Target, a DUF3168 domain-containing protein from Betaproteobacteria: MADPLAWEMALTRAEFLRLLPVAVGDAPFRIDGDGIVSNGGPPPWRIRLEDRPPRAFGPVGIPVLAVTLEVDADGAARDAFIARFLLGYQRAGG

Starting nanobody, numbered sequentially along the chain: QVQLQESGGGLVQAGGSLRLSCAASGSSISGRLVGWYRQAPGKQREFVAISFQTLRYEAGSVKGRFTISRDNAKNTVYLQMNSLEPEDTAVYYCNVNIGYDEYWGQGTQVTVSA

Modelled complex:
């Protein structure tokens, strides 16, 4: 796998999972504990999730989900997958 | 009304540097998917860099030379371009996604001479 990407998202684990099929172009995957693994490719990928304490924002808490993404691709194919993946979450998450 | 204004393009010698800016107005870019794309004459628009929430990612062709960043307080996206090569010559476009709407700047020309 190429170098992993890691960041935090302001959404719950449940919301992340609900949006994941669109983000990966309806490619099949399986969930194995905190990990999510593509069923092959192209490209093969893996995601690991970690729930973090919510961030305070006035009277409410903002969910924090740590996401690690590994994509078994390089060059333009890797770039295209990542751009599509992130766009899927931006559009659906509003 | 969301508007994007790019600046910082120009003519530069190979090996030089430029910093592009994209000032957004009408909505906050904090936490939003923002990016830079480029289009050389006769070619399709090409991904350069993208940032989403705390993630920053640059295309493999520019990795190590270009860095996307943002200043949420100034509502501005940046692209630091170092070690420029003639093949980087293109019109560079800022892109911001807010909800279901996609916004593009008018573009700024970057020309890298040998």
């Amino acid at each position: 796998m190429a170098d992993p990407l890691a960041w935090e998202m302001a959404l719950t684990r449940a919301e992340f999972l609900r949006l994941l099929p669109v983000a990966v172009g309806d490619a099949p995957f399986r969930i194995d504990g905190d990990g999510i693994v593509s069923n092959g490719g192209p490209p093969p990928w893996r995601i690991r999730l970690e729930d973090r304490p919510p961030r305070a924002f006035g009277p409410v808490g903002i969910p924090v989900l740590a996401v690690t993404l590994e994509v078994d691709a390089d060059g333009a194919a890797r770039d295209a997958f990542i751009a599509r993946f992130l766009l899927g979450y931006q559009r659906a998450g509003g | 009304q969301v508007q994007l204004q790019e600046s910082g393009g120009g003519l530069v010698q190979a090996g030089g540097s430029l910093r592009l800016s994209c000032a957004a107005s009408g909505s906050s870019i904090s936490g939003r998917l923002v990016g830079w794309y480029r289009q050389a004459p006769g070619k399709q628009r090409e991904f350069v860099a993208i940032s989403f929430q705390t993630l920053r990612y640059e295309a493999g062709s520019v990795k190590g030379r270009f860095t996307i960043s943002r200043d949420n307080a100034k509502n501005t996206v940046y692209l630091q371009m170092n070690s420029l090569e003639p093949e980087d010559t293109a019109v560079y476009y800022c892109n911001v996604n807010i909800g279901y709407d996609e916004y593009w700047g008018q573009g700024t020309q970057v020309t890298v001479s040998a």

All structures and outcomes here are computed predictions, and none was measured in an experiment.

## Trial 1: G31L, F52Y, Q53H

In the binder's CDR1, G31 only grazed target Q90. In CDR2, F52 packed against target M9, L86, Y89 and Q90, while Q53 lay on M9 and hydrogen-bonded to the A10 backbone. All told, the triple variant was predicted to bind much more strongly, and it became the parent.

L31 now rested on target A10. Y52 kept the ring's packing and added hydrogen bonds to the backbone of Q90 and G94, and H53 bonded to both A10 and G94. Binder T54 also gained a backbone-to-backbone bond with target E8. Adding polar anchors while keeping the packing probably helped, though no swap could be credited alone.

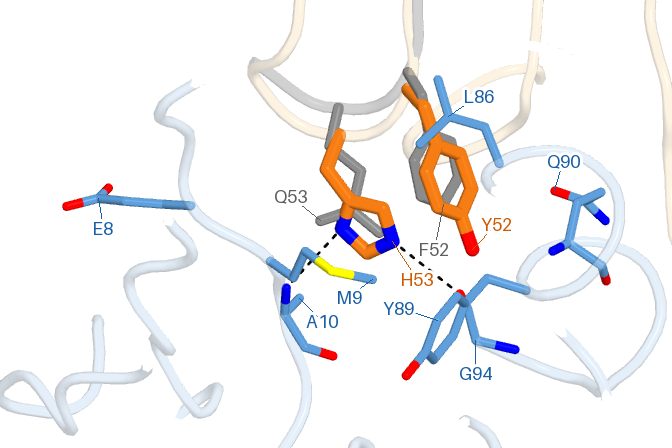
F52Y and Q53H near target M9, A10, Q90 and G94, with old side chains gray, new ones orange and target residues blue. In every panel, a dashed line is a polar contact in that particular model; the text follows the consensus of the predictions, so the two can differ.

## Trial 2: Y52H, N97A, I98L, G99N

Binder Y52 supplied packing and two backbone anchors. In CDR3, N97 lay against target L87, while I98 and G99 brushed Q90. With these swaps, the binder was expected to grip far worse, and the parent stayed.

No reliable pose emerged. Histidine probably could not reach as far as the tyrosine hydroxyl, but the CDR3 swaps may also have contributed.

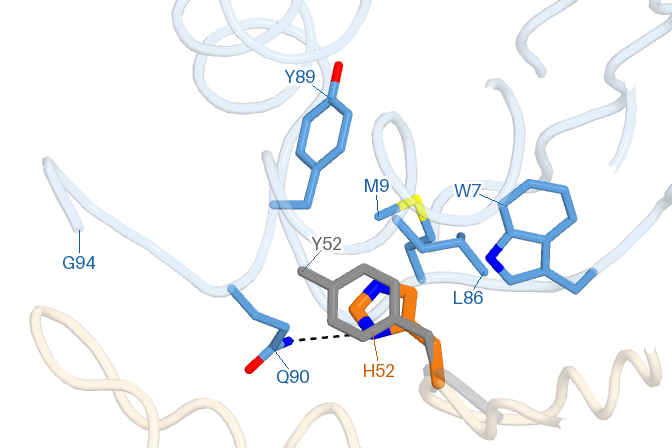
Y52H among target M9, L86, Y89, Q90 and G94.

## Trial 3: L31Y, R32Y, Y100D

Binder L31 rested on target A10, R32 skimmed Q90, and Y100 in CDR3 packed against R91. The computed call was that binding fell sharply, so the swaps were dropped.

Y31 traded A10 for a hydrogen bond to target R55, Y32 remained peripheral, and D100 hardly reached R91 despite its opposite charge. Binder T54 lost its backbone pairing with target E8. The lost contacts seemingly outweighed the new ones.

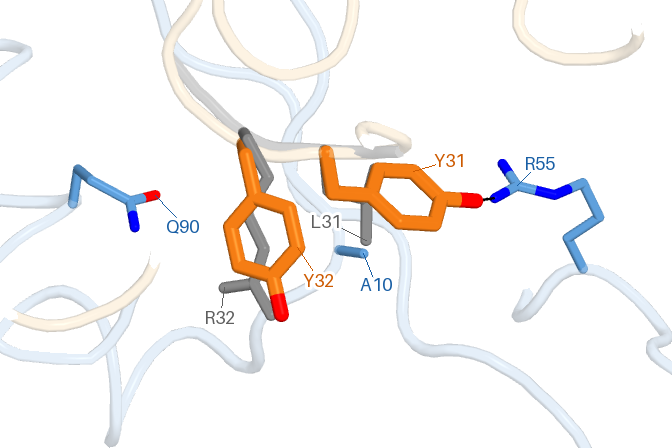
L31Y and R32Y with target A10, R55 and Q90.

## Trial 4: Y100Q

This swap replaced only the binder ring lying against target R91. Variant Y100Q behaved as an improved binder in the prediction and became the parent.

Q100 hydrogen-bonded to the R91 backbone, and binder N97 picked up packing on target Q90. A flexible, neutral amide may suit this spot better than a bulky ring or a short acid.

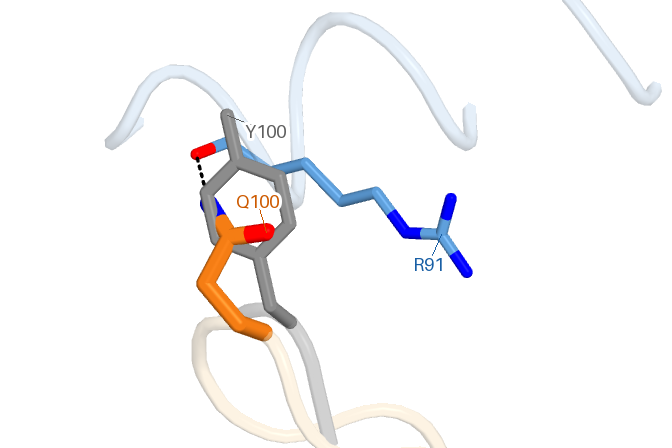
Y100Q beside target R91.

## Trial 5: L33N

Binder L33, in CDR1, packed against L86, L87 and Q90 on the target's helix, with a backbone hydrogen bond to Q90. All told, the L33N variant was predicted to bind much more weakly and was not kept.

It could not be placed with confidence. In this parent, putting a polar amide against two leucines may have cost too much hydrophobic contact.

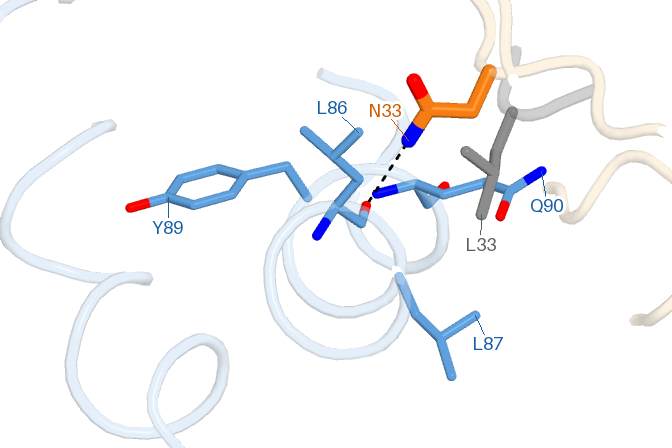
L33N next to target L86, L87 and Q90.

## Trial 6: L33I, Y52D, Y57E

Binder L33 and Y52 flanked target L86 and Q90. Y57, in CDR2, packed on target L5, D79 and I82 and hydrogen-bonded to R78 and D79. With these swaps, the modelled grip was far worse, and the parent stood.

The pose was uncertain. Two acids replacing aromatic rings probably stripped away packing, and E57 may have been repelled by target D79.

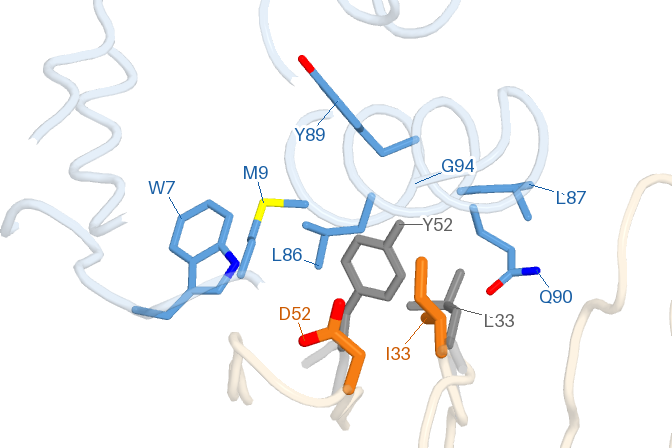
Y52D and L33I, laid onto the parent's pose, near target M9, L86, L87 and Q90.

## Trial 7: L33D, A59N, G99Y, Q100D

Binder L33 covered the helix leucines, and Q100 bonded to the target R91 backbone. A59 in CDR2 grazed target D79, and G99 grazed Q90 and R91. The call here was a steep drop in predicted binding, leaving the parent unchanged.

There was no dependable pose. Burying a charge against target L86 and L87 was a plausible cost, though four swaps left the cause open.

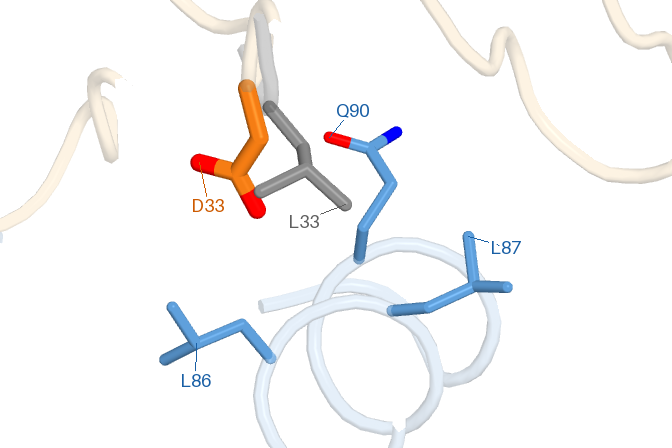
L33D, laid onto the parent's pose, beside target L86, L87 and Q90.

## Trial 8: L33W, Y52H, Y57K

These swaps again replaced binder L33, Y52 and Y57, which together spanned the target helix from R78 to Q90. The variant behaved as a severely compromised binder in the prediction and was set aside.

No convincing complex formed. Tryptophan may have crowded the helix, while histidine and lysine probably could not replace the tyrosines' packing and hydrogen bonds.

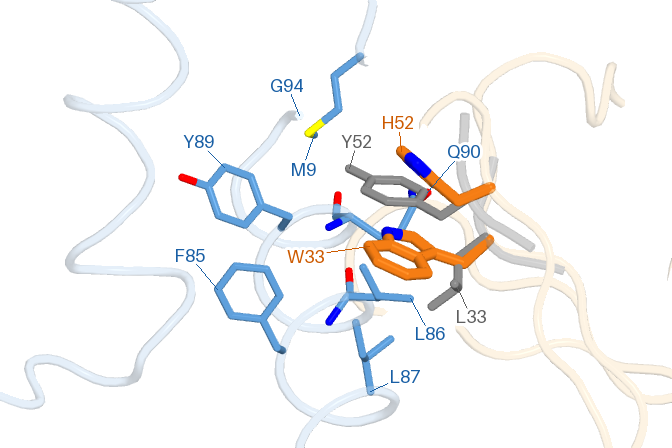
Y52H and L33W, laid onto the parent's pose, near target M9, L86, L87 and Q90.

## Trial 9: R32K, L33N, I50V, E102S

Binder R32 brushed target Q90, L33 packed on L86, L87 and Q90, I50 in CDR2 lay on A83, and E102 in CDR3 grazed R91. All told, this variant was predicted to bind more strongly, and it became the parent.

N33 hydrogen-bonded to the target L86 backbone and kept the contacts with L87 and Q90. S102 bonded to R91, while K32 stayed marginal. The smaller V50 withdrew from A83, which binder framework residue F47 now contacted.

L33N had fared badly alone, so its effect depended on the accompanying swaps. Trimming position 50 may have let the amide settle where it could satisfy a hydrogen bond, but no variant isolated that pairing.

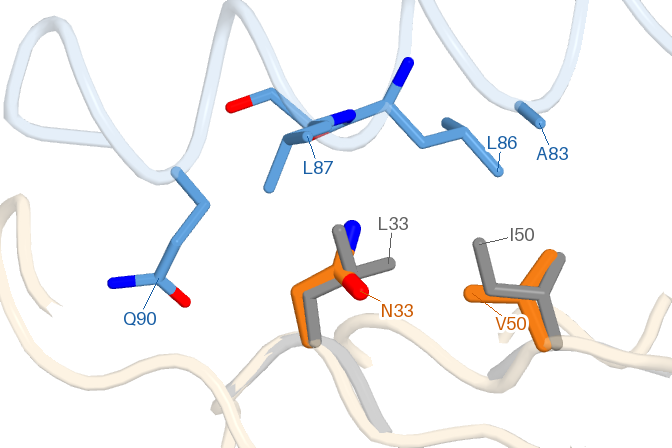
L33N and I50V facing target A83, L86, L87 and Q90.

## Trial 10: L55Q

Binder L55, in CDR2, packed between W7 on the target's strand and L86 on its helix. With L55Q, the binder was expected to grip far worse, so leucine stayed.

The variant had no trustworthy pose. This hydrophobic niche probably offered a polar amide little in return for shedding its water.

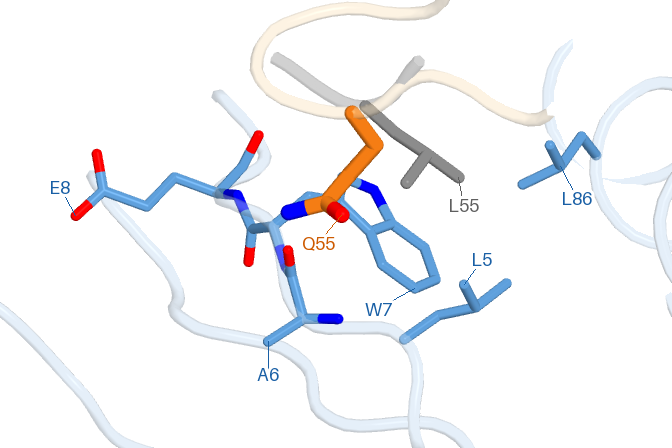
L55Q, laid onto the parent's pose, near target W7 and L86.

## Trial 11: A59K

Binder A59 made only glancing contact with target D79. The computed call for A59K was that binding went well down, and the swap was discarded.

K59 packed against D79, while binder Q100 lost packing on target R91. A lysine beside an acid might look favorable, and these small contact changes did not explain so large a drop.

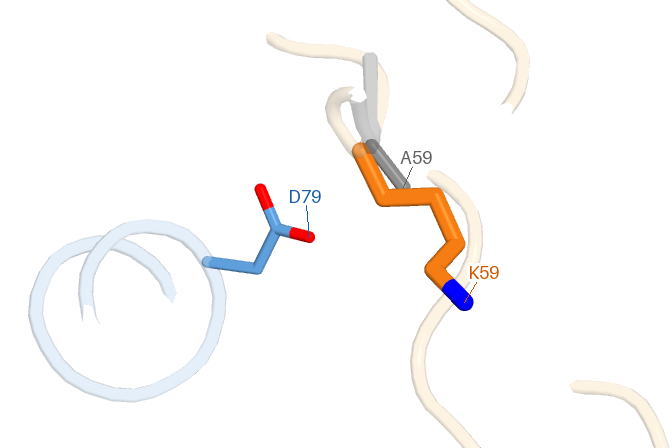
A59K beside target D79.

## Trial 12: Y52F, A59L, S102T

Binder Y52 bonded to the backbone of target Q90 and G94, A59 skimmed D79, and S102 bonded to R91. The variant behaved as a much poorer binder in the prediction, and the parent was retained.

Its placement was unreliable. Phenylalanine lacks the anchoring hydroxyl, but it had been compatible with the starting pose, so the added bulk at 59 or 102 may have shared the blame.

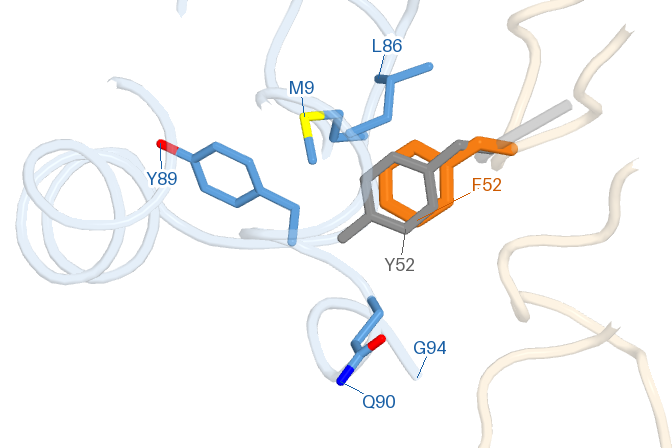
Y52F among target M9, L86, Y89, Q90 and G94.

## Trial 13: V50Y, H53G, S102N

Binder V50 just reached target L86, H53 packed on M9 and A10 and bonded to the A10 and G94 backbone, and S102 bonded to R91. All told, the variant was predicted to bind far more weakly and was not carried forward.

No pose was well supported. Glycine removed a side chain linking two target loop positions, and tyrosine may have overfilled the space at 50.

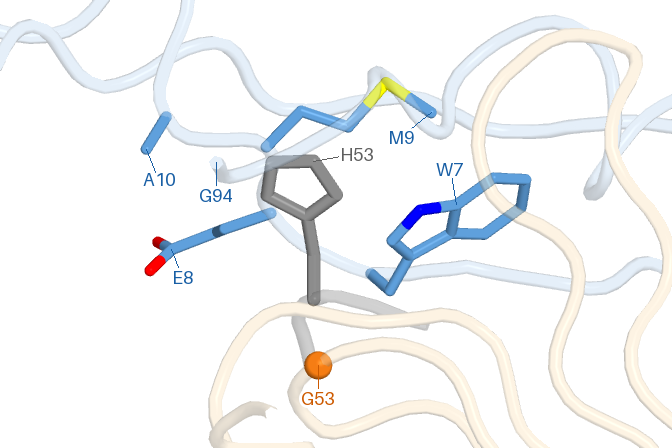
H53G near target M9, A10 and G94.

## Trial 14: Y52W

Binder Y52 packed on target M9, L86, Y89, Q90 and G94 and held the backbone of the last two. With Y52W, the modelled grip was much worse, so tyrosine remained.

W52 reached target W7 and bonded to Q90, but both backbone anchors disappeared. Binder N33, N97 and Q100 also lost packing on target L87, Q90 and R91, respectively. The larger ring probably nudged the binder away from the helix.

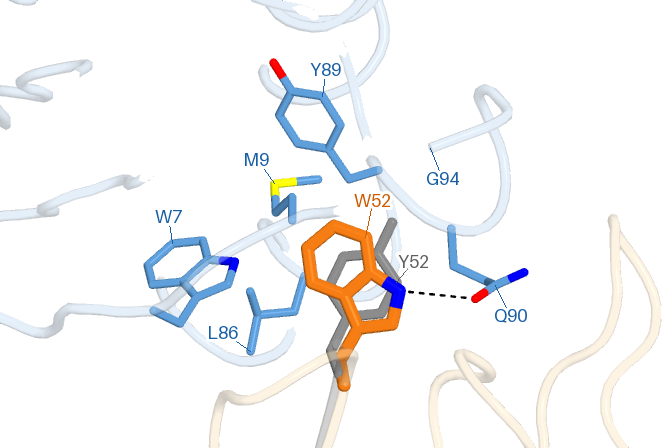
Y52W among target W7, M9, L86, Y89, Q90 and G94.

## Trial 15: L31Y, Y52K, E58Q, A59K

Binder L31 lay on target A10, Y52 sat between M9 and the helix, and E58 and A59 in CDR2 brushed D79. The call for this set was a large fall in predicted binding, and the parent stayed.

The pose could not be established. Lysine was probably a poor substitute for the ring at 52, and A59K had already been unfavorable alone.

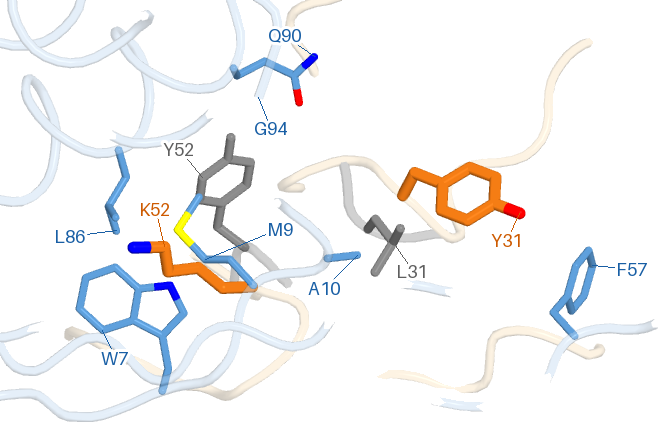
Y52K and L31Y, laid onto the parent's pose, near target M9, A10, L86, Q90 and G94.

## Trial 16: L31R, V50L, Y57K, S102D

Binder L31 contacted target A10, V50 grazed L86, and S102 bonded to R91. Y57 packed on target L5, D79 and I82 and bonded to D79. The variant behaved as a heavily compromised binder in the prediction and was dropped.

No credible pose was found. K57 and D102 offered charges complementary to target D79 and R91, but these apparently could not offset the other changes, including the loss of the ring at 57.

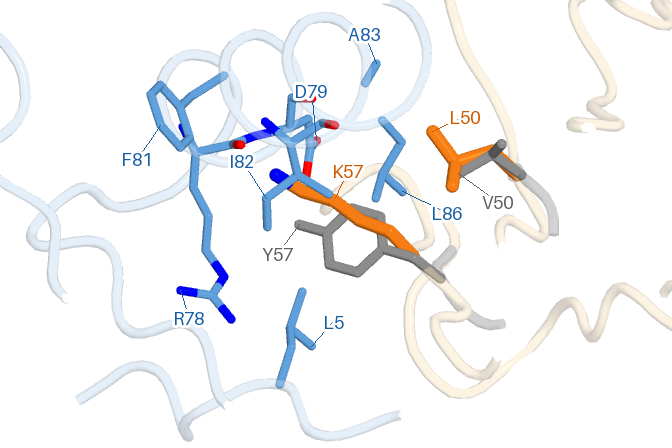
Y57K and V50L, laid onto the parent's pose, near target L5, D79, I82, A83 and L86.

## The best design

The trial 9 design was the best overall, with a confidently modelled interface and far stronger predicted binding than the start. It carried G31L, R32K, L33N, I50V, F52Y, Q53H, Y100Q and E102S.

Final sequence: QVQLQESGGGLVQAGGSLRLSCAASGSSISLKNVGWYRQAPGKQREFVAVSYHTLRYEAGSVKGRFTISRDNAKNTVYLQMNSLEPEDTAVYYCNVNIGQDSYWGQGTQVTVSA

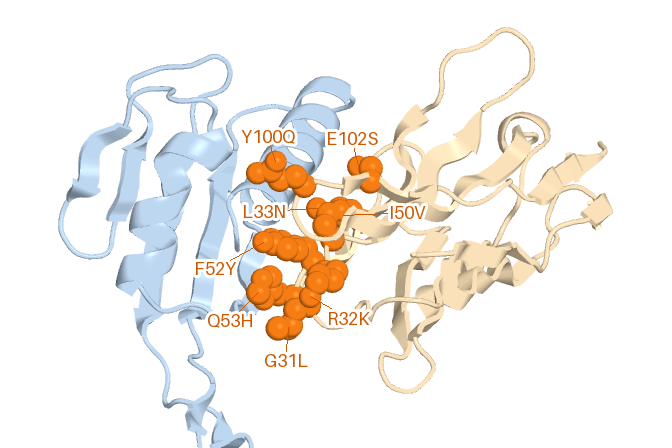
The whole final complex, with the target pale blue, the binder pale orange and side chains that differ from the start as orange spheres.

## What this target wants

The predictions favored a binder whose CDR2 bridged the target's L5–M9 strand and its D79–R91 helix. Single swaps gave the clearest support for tyrosine over tryptophan at binder 52, where the ring packed and the hydroxyl could reach the target backbone, and for hydrophobic leucine at 55, against target W7 and L86. Binder H53 and T54 added backbone-directed hydrogen bonds, L31 covered target A10, and Y57 and F47 held the helix near D79, though these were not tested singly.

Around target R91, the predictions favored neutral polar side chains, with glutamine at binder 100 and, less certainly, serine at 102. Position 33 suited leucine, or asparagine when accompanied by K32, V50 and S102, and the best design kept 50 and 59 small.

The predictions argued against a polar residue at 55, extra bulk at 52 or 59, and replacing either interface tyrosine with a charged residue. No variant that placed an opposite charge near target D79 or R91 improved predicted binding.